The binder covers a helical surface on a putative TetR-family transcriptional regulator from Pseudarthrobacter chlorophenolicus, where aromatic and aliphatic side chains form a patch bordered by charged residues. All structures and binding outcomes described here are predicted by computation; none was measured experimentally.

Target sequence: MPMSFISSTSRTAPSILTPLTPLLWQRTIPAVAERAGPSLATAYRYLLTLDELRRKFMLGVIDGLYESTKNLKSNGLELLEDTMAEWIKVVAEDGPAMVLVRSREGFLCRLQQGEPNVRAFEKVWGPPIRQLLDKAGIDWTQFPYAIGVFNAMFNSREIMDLKAVTGLNDEKLVTGCSRLYWAALQGLCDTND

Starting minibinder, 90 residues: MSKEKKDSLKLASKLLKKLQKKADKGDEIKFKEVIEIFNIVIDVSPDFRVIEDQFKSAAEESSDDDGVLSAETVEEFLLQIHMMIKVNKR

The predicted pose of the binder on its target:
Amino acid sequence: MPMSFISSTSRTAPSILTPLTPLLWQRTIPAVAERAGPSLATAYRYLLTLDELRRKFMLGVIDGLYESTKNLKSNGLELLEDTMAEWIKVVAEDGPAMVLVRSREGFLCRLQQGEPNVRAFEKVWGPPIRQLLDKAGIDWTQFPYAIGVFNAMFNSREIMDLKAVTGLNDEKLVTGCSRLYWAALQGLCDTND
Amino acid sequence: MSKEKKDSLKLASKLLKKLQKKADKGDEIKFKEVIEIFNIVIDVSPDFRVIEDQFKSAAEESSDDDGVLSAETVEEFLLQIHMMIKVNKR
Repeated sequence: MPMSFISSTSRTAPSILTPLTPLLWQRTIPAVAERAGPSLATAYRYLLTLDELRRKFMLGVIDGLYESTKNLKSNGLELLEDTMAEWIKVVAEDGPAMVLVRSREGFLCRLQQGEPNVRAFEKVWGPPIRQLLDKAGIDWTQFPYAIGVFNAMFNSREIMDLKAVTGLNDEKLVTGCSRLYWAALQGLCDTND
Repeated sequence: MSKEKKDSLKLASKLLKKLQKKADKGDEIKFKEVIEIFNIVIDVSPDFRVIEDQFKSAAEESSDDDGVLSAETVEEFLLQIHMMIKVNKR
């Protein structure tokens, strides 16, 4: 049985799944083949249950963000800022756990597939982004690119890293990130033909 | 959600934060301390009972001869318990 099962599926930090490997390693090549049945089935079940936990966790976090943002009354850049403020609060509480939730597929592929977590992300960020596209005169056919760029720039890892590296308080992070995104979006005006 | 479940999850959250703070100070963390918090959560989380034995085995097997977990391993277990608490609060 290939050891790559554990190492190749671990996109998160080496963790409790890695320690399962030391026991298999110590009982190396012939013994691994002998006990691949029940021990490997147990490892698979544990990994599948952890994957389900991670997906449910992320969906719950993003749904909570939607609940805290759905009734915001601001528009355009202010709506982006108000939504970003709620996101930064979520990252402060759940950021370390969220970085353990990784997909092998890129954001846009998952968006096309209708993945529940990505659809929930779209419900949160769609309104402010679409309003900014309208203000910039950019057609909504560019929306997948616009939300993909947003996710690449301001996912939980990036927000955590920005906070740690810059030492900026949340208010300055909100303003800085929102202005940067607005500037990046306006770059699409030159490519809209 | 029942009062007992809400109280148990609140307790688990408090203990989780205390244990994380202890680990951040560099104090030794034993696998039994992690399992104690896990037990509080799993007792009110029937959907996750299927992983009970595997979680406990992984925590024990990750520890040294004195039952001590490395700081990195503690963080991973505590983040998993954090996720379980959040999913159960819904």

On binder helix 4, Leu79, Met83, Met84 and Val87 cover the region around target Leu53, Phe57 and Leu100, while His82 and Lys86 meet an acidic edge formed by target Glu93 and Asp94. On helix 3, Ile51 and Gln54 rest against target Tyr46. All mutations are in the binder, and each variant is built from and compared with the best design so far.

## Variant 1

Glu72 to Gln with Met83 to Phe has a strongly negative predicted effect. Met83 originally nestles among target Leu53, Arg54, Phe57, Ala97 and Leu100. A rigid ring may fit there less well than flexible methionine, but the variant cannot be placed reliably, so its contacts are unknown.

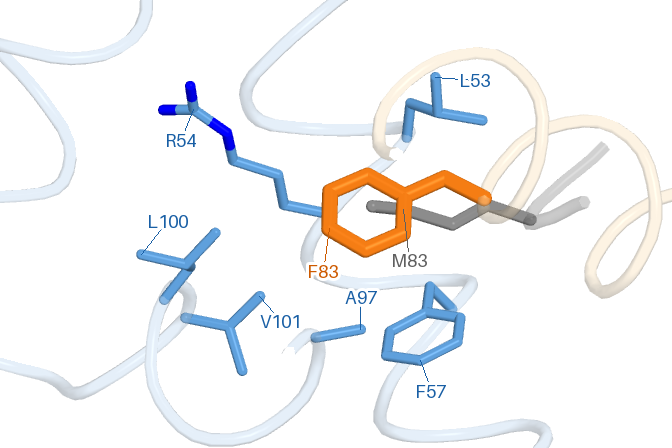
Met83 to Phe, with the old side chain gray, the new one orange, and target residues including Leu53, Phe57 and Leu100 blue. Dashes in these pictures mark polar contacts in a single prediction; the text follows the consensus of the predictions, so the two can differ.

## Variant 2

For Glu61 to Lys and Glu76 to Arg, the predicted effect is neutral. Position 61 has no stable contact either way, and position 76 merely grazes target Leu100 instead of Ala13 and Pro14. Such peripheral positions appear to tolerate charge reversal, although binder Met83 loses target Ala97 and Leu100.

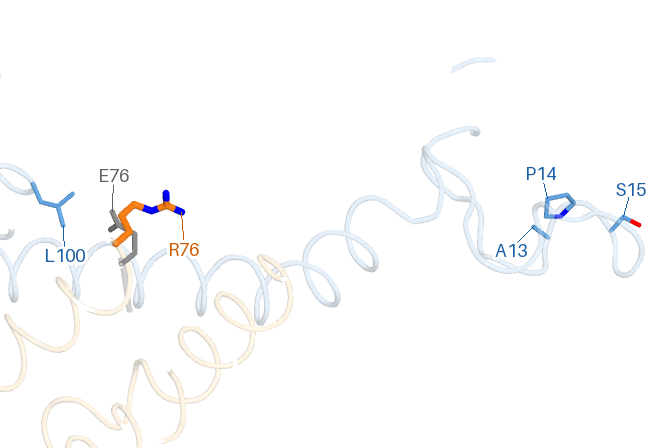
Glu76 to Arg, with target Ala13, Pro14, Ser15 and Leu100.

## Variant 3

Combining Ser62 to Asn with Gln80 to Glu is also neutral in predicted effect. Asn62 gains contact with target Arg27, and Glu80 replaces glancing contacts with packing against target Leu24 and a salt bridge to Arg54. The binder shifts, its Glu76 reaching target Leu23 and its Met83 leaving Leu100, so gains and losses may cancel.

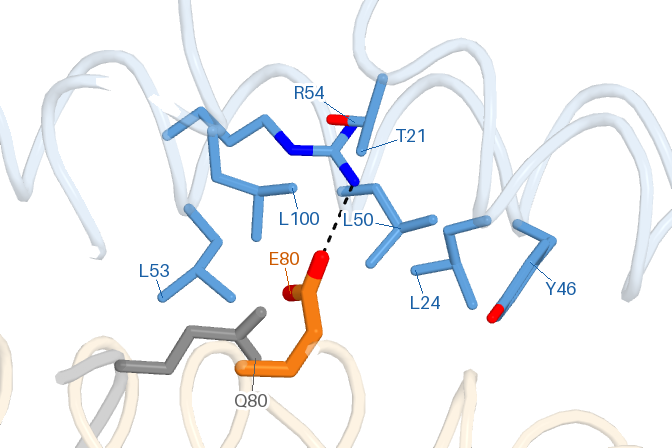
Gln80 to Glu, with target residues including Leu24 and Arg54.

## Variant 4

With Glu61 to Ala and Val87 to Ile, the predicted effect is negative. Position 61 stays unengaged, and Ile87 keeps valine's target partners, Leu53, Lys56 and Phe57. Its extra bulk may cause the accompanying shift, in which binder Met83 loses Leu53, but neither mutation is tested alone.

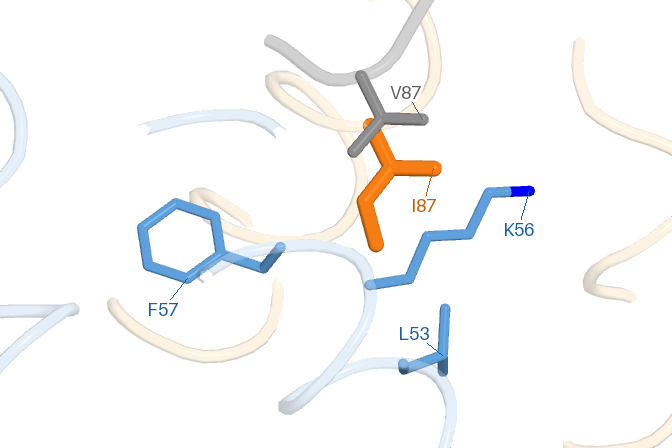
Val87 to Ile, with target Leu53, Lys56 and Phe57.

## Variant 5

Phe48 to His and Arg90 to Gln give a positive predicted effect, and both are carried forward. The smaller, more polar histidine ring still lies against target Leu53, while neither residue at position 90 holds a contact. The binder shifts and its Met83 loses target Leu53 and Leu100, so the contacts do not explain the gain.

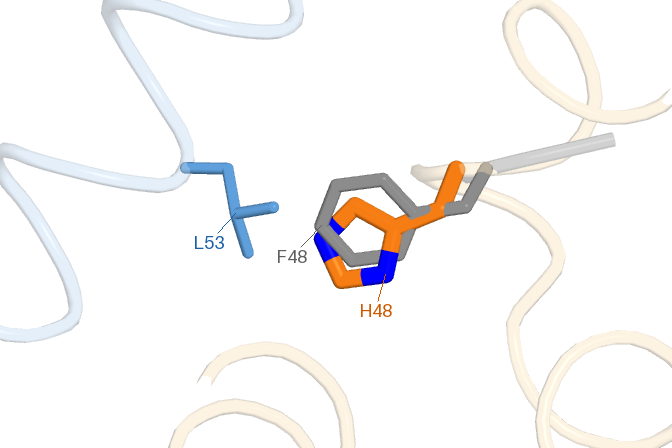
Phe48 to His beside target Leu53, with the old binder superimposed on the new pose.

## Variant 6

Met1 to Pro accompanies Glu61 to Asp, and the predicted effect is neutral. Position 1 remains outside the interface. In the best design so far, Glu61 forms a salt bridge with target Arg27; the shorter aspartate loses it, suggesting that this bridge contributes little.

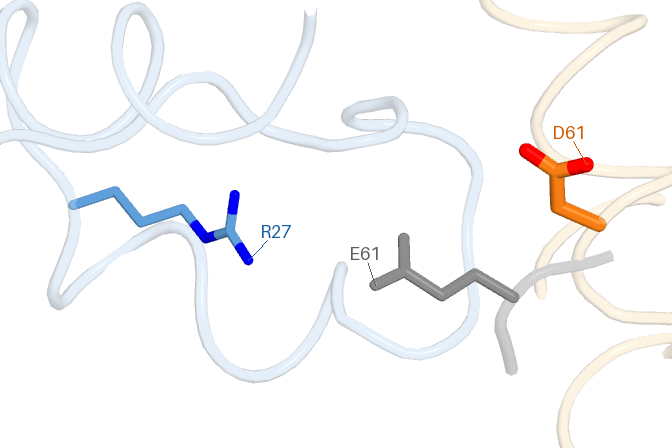
Glu61 to Asp, with target Arg27.

## Variant 7

The predicted effect of His48 to Ala with His82 to Pro is negative. Ala48 gives up target Leu53, while Pro82 loses packing against target Phe57 and Glu93 and a hydrogen bond to Asp94. Proline may also distort helix 4. The shifted binder gains some packing elsewhere, but its losses include the salt bridge from Lys86 to target Glu93. Either mutation could be responsible.

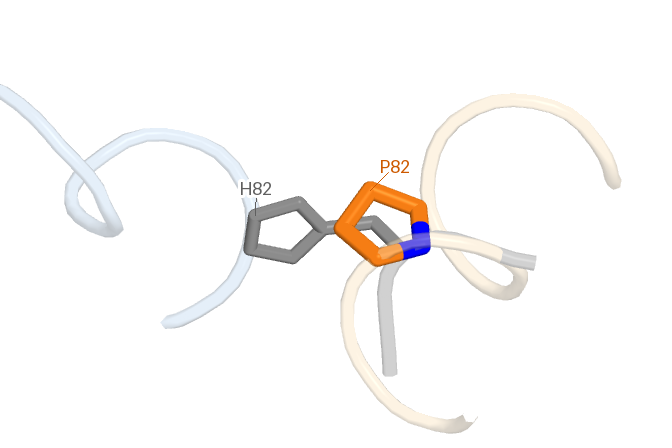
His82 to Pro, with the old binder superimposed on the new pose and no target residue near enough to draw.

## Variant 8

Ser57 to Leu with Met83 to Phe produces a strongly negative predicted effect. Beforehand, Ser57 has no stable contact, whereas Met83 sits against target Arg54, Phe57 and Val101. Afterward, no dependable binding geometry emerges. The parallel with variant 1 points to Phe83, although it always comes with a second mutation.

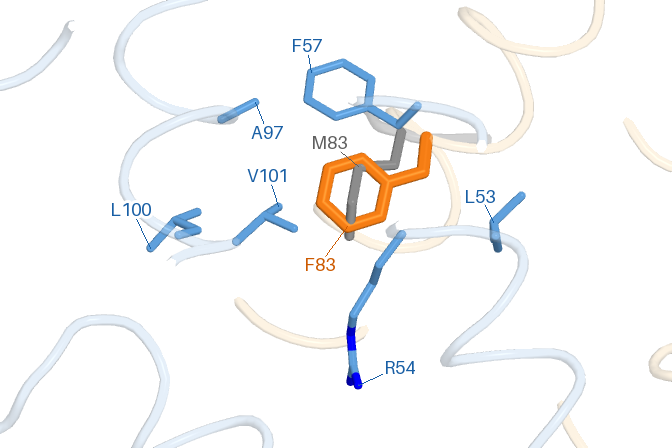
Met83 to Phe, with target residues including Arg54, Phe57 and Val101.

## Variant 9

For Phe55 to Glu and Glu76 to Asp, the predicted effect is strongly negative. The binder docks differently, and position 76 trades packing against target Leu24 for a faint contact with Leu100. Neither residue at position 55 engages the target, so replacing an aromatic ring with a charge may instead disturb the binder's own fold.

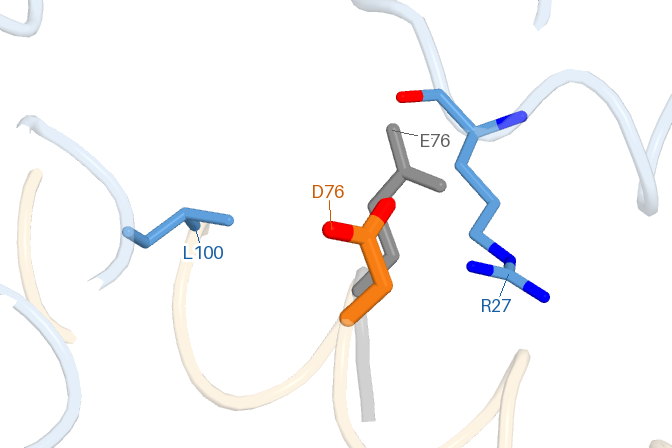
Glu76 to Asp, with target Arg27 and Leu100 and the old binder superimposed on the new pose.

## Variant 10

Ile35 to Ala and Thr73 to Asp have a positive predicted effect, and both join the best design so far. Neither position contacts the target consistently, before or after. The benefit may be indirect: the binder shifts, bringing Val50 against target Tyr46, Gln80 against Leu50 and Met83 back against Leu53.

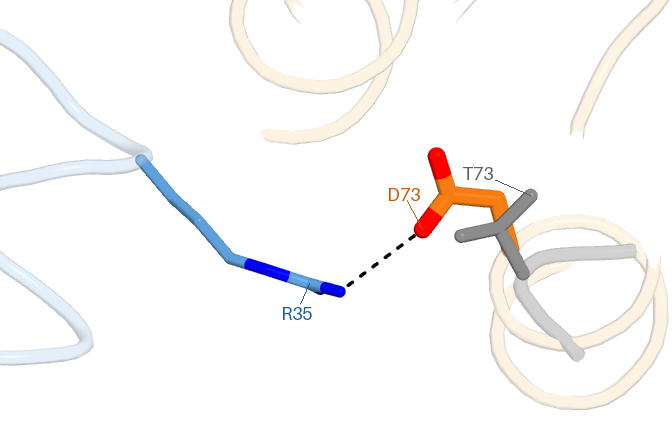
Thr73 to Asp, with target Arg35 and the old binder superimposed on the new pose.

## Variant 11

Ile51 to Met is paired with Glu75 to Met, with a negative predicted effect. Met51 retains target Tyr46 and Thr49 and adds Leu50, while position 75 stops brushing target Phe5 and Ile6. Binder Glu61 gains a salt bridge to target Arg35, but Val50 loses target Tyr46 and Lys86 loses Val61. Branched isoleucine may seat helix 3 better than methionine does.

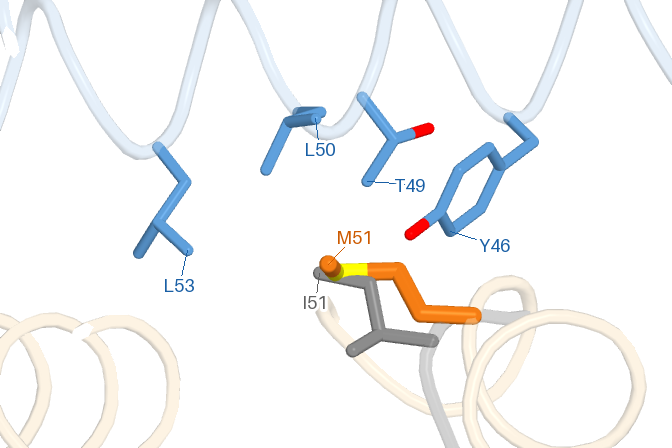
Ile51 to Met, with target Tyr46, Thr49, Leu50 and Leu53.

## Variant 12

The predicted effect of Ile51 to Val with Glu72 to Lys is strongly negative. Val51 still meets target Tyr46 and Thr49, and position 72 stays unengaged, although a shift separates binder Val50 from Thr49. These modest changes hardly explain so large a decline; looser packing by valine or the charge reversal could contribute.

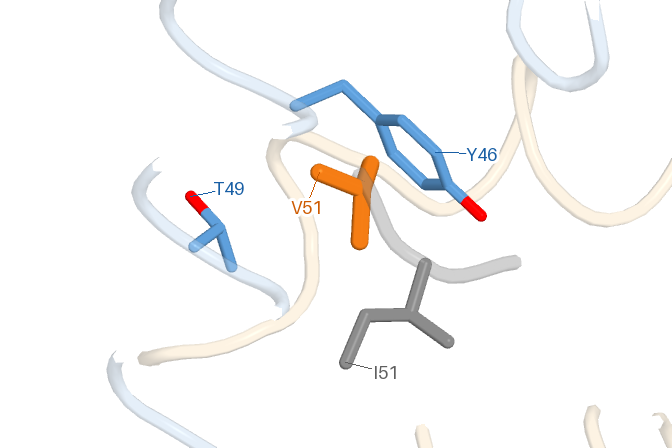
Ile51 to Val, with target Tyr46 and Thr49 and the old binder superimposed on the new pose.

## Variant 13

Asp47 to Glu and Ile51 to Gln likewise have a strongly negative predicted effect. Position 47 loses a marginal contact with target Thr49, position 51 leaves Tyr46 and Thr49, and the binder adopts another pose. A polar amide is probably a poor substitute for isoleucine against the tyrosine ring.

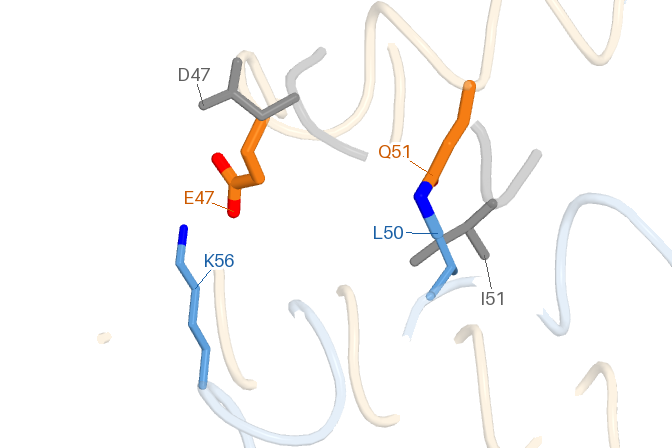
Ile51 to Gln and Asp47 to Glu, with target Leu50 and Lys56 and the old binder superimposed on the new pose.

## Variant 14

With Val50 to Ile and Ala71 to Pro, the predicted effect is neutral, and neither is retained. Like valine, Ile50 lies against target Arg45, Tyr46 and Thr49, suggesting room for an extra carbon but no benefit from it. Position 71 remains outside the interface.

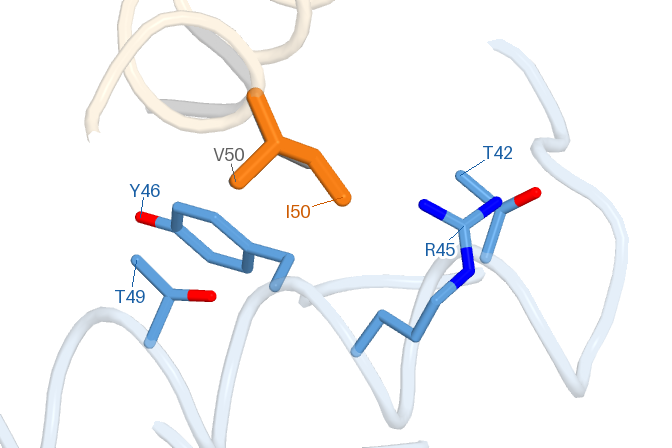
Val50 to Ile, with target Thr42, Arg45, Tyr46 and Thr49.

## Variant 15

Ser57 to Asp plus Asp73 to Asn yields a negative predicted effect. Neither position holds a contact before or after, yet the binder shifts. Its Val50, Gln80 and Gln90 lose packing against target Tyr46, Leu50 and Gly60, respectively. New polar links, from Glu61 to target Arg35 and from Gln90 to the backbone of target Lys56, apparently do not compensate.

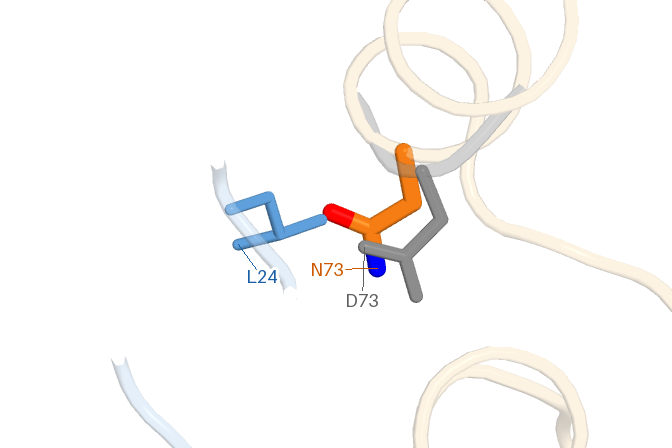
Asp73 to Asn, with target Leu24 and the old binder superimposed on the new pose.

## Final design and target preferences

Variant 10 is the best design overall, carrying Ile35 to Ala, Phe48 to His, Thr73 to Asp and Arg90 to Gln. Relative to the start, their combined predicted effect is strongly positive.

Final sequence: MSKEKKDSLKLASKLLKKLQKKADKGDEIKFKEVAEIFNIVIDVSPDHRVIEDQFKSAAEESSDDDGVLSAEDVEEFLLQIHMMIKVNKQ

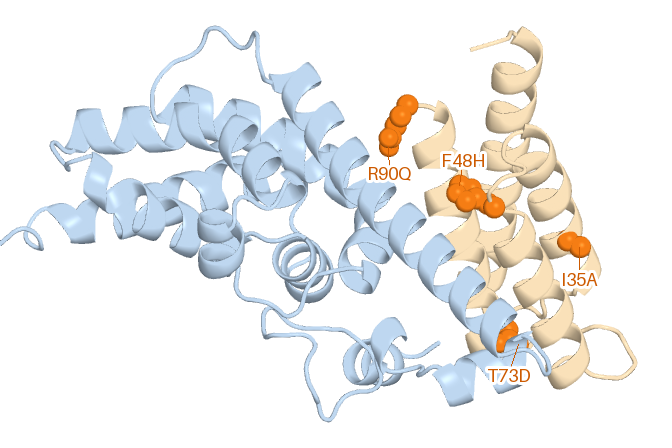
The final complex, with the target pale blue, the binder pale orange and side chains that differ from the start as orange spheres.

The predictions favor an aliphatic face on binder helix 4: Leu79 against target Pro96, Ala97 and Leu100, flexible Met83 among Leu53, Arg54, Phe57 and Val101, and Met84 and Val87 over Leu53. Polar residues border it, with binder His82 hydrogen-bonding to target Asp94, Lys86 pairing with the same carboxylate, and Gln80 hydrogen-bonding to target Tyr46. On helix 3, they favor branched hydrophobic residues over target Tyr46 and Thr49: valine or isoleucine at position 50 and isoleucine at 51.

Because mutations come in pairs, individual preferences remain inferences. With that caution, the predictions disfavor phenylalanine at binder position 83, proline at 82, isoleucine at 87, glutamate at 55, and methionine, valine or glutamine at 51. Variants that add peripheral salt bridges show no consistent gain, whereas the favored designs keep the central side chains and change positions around them.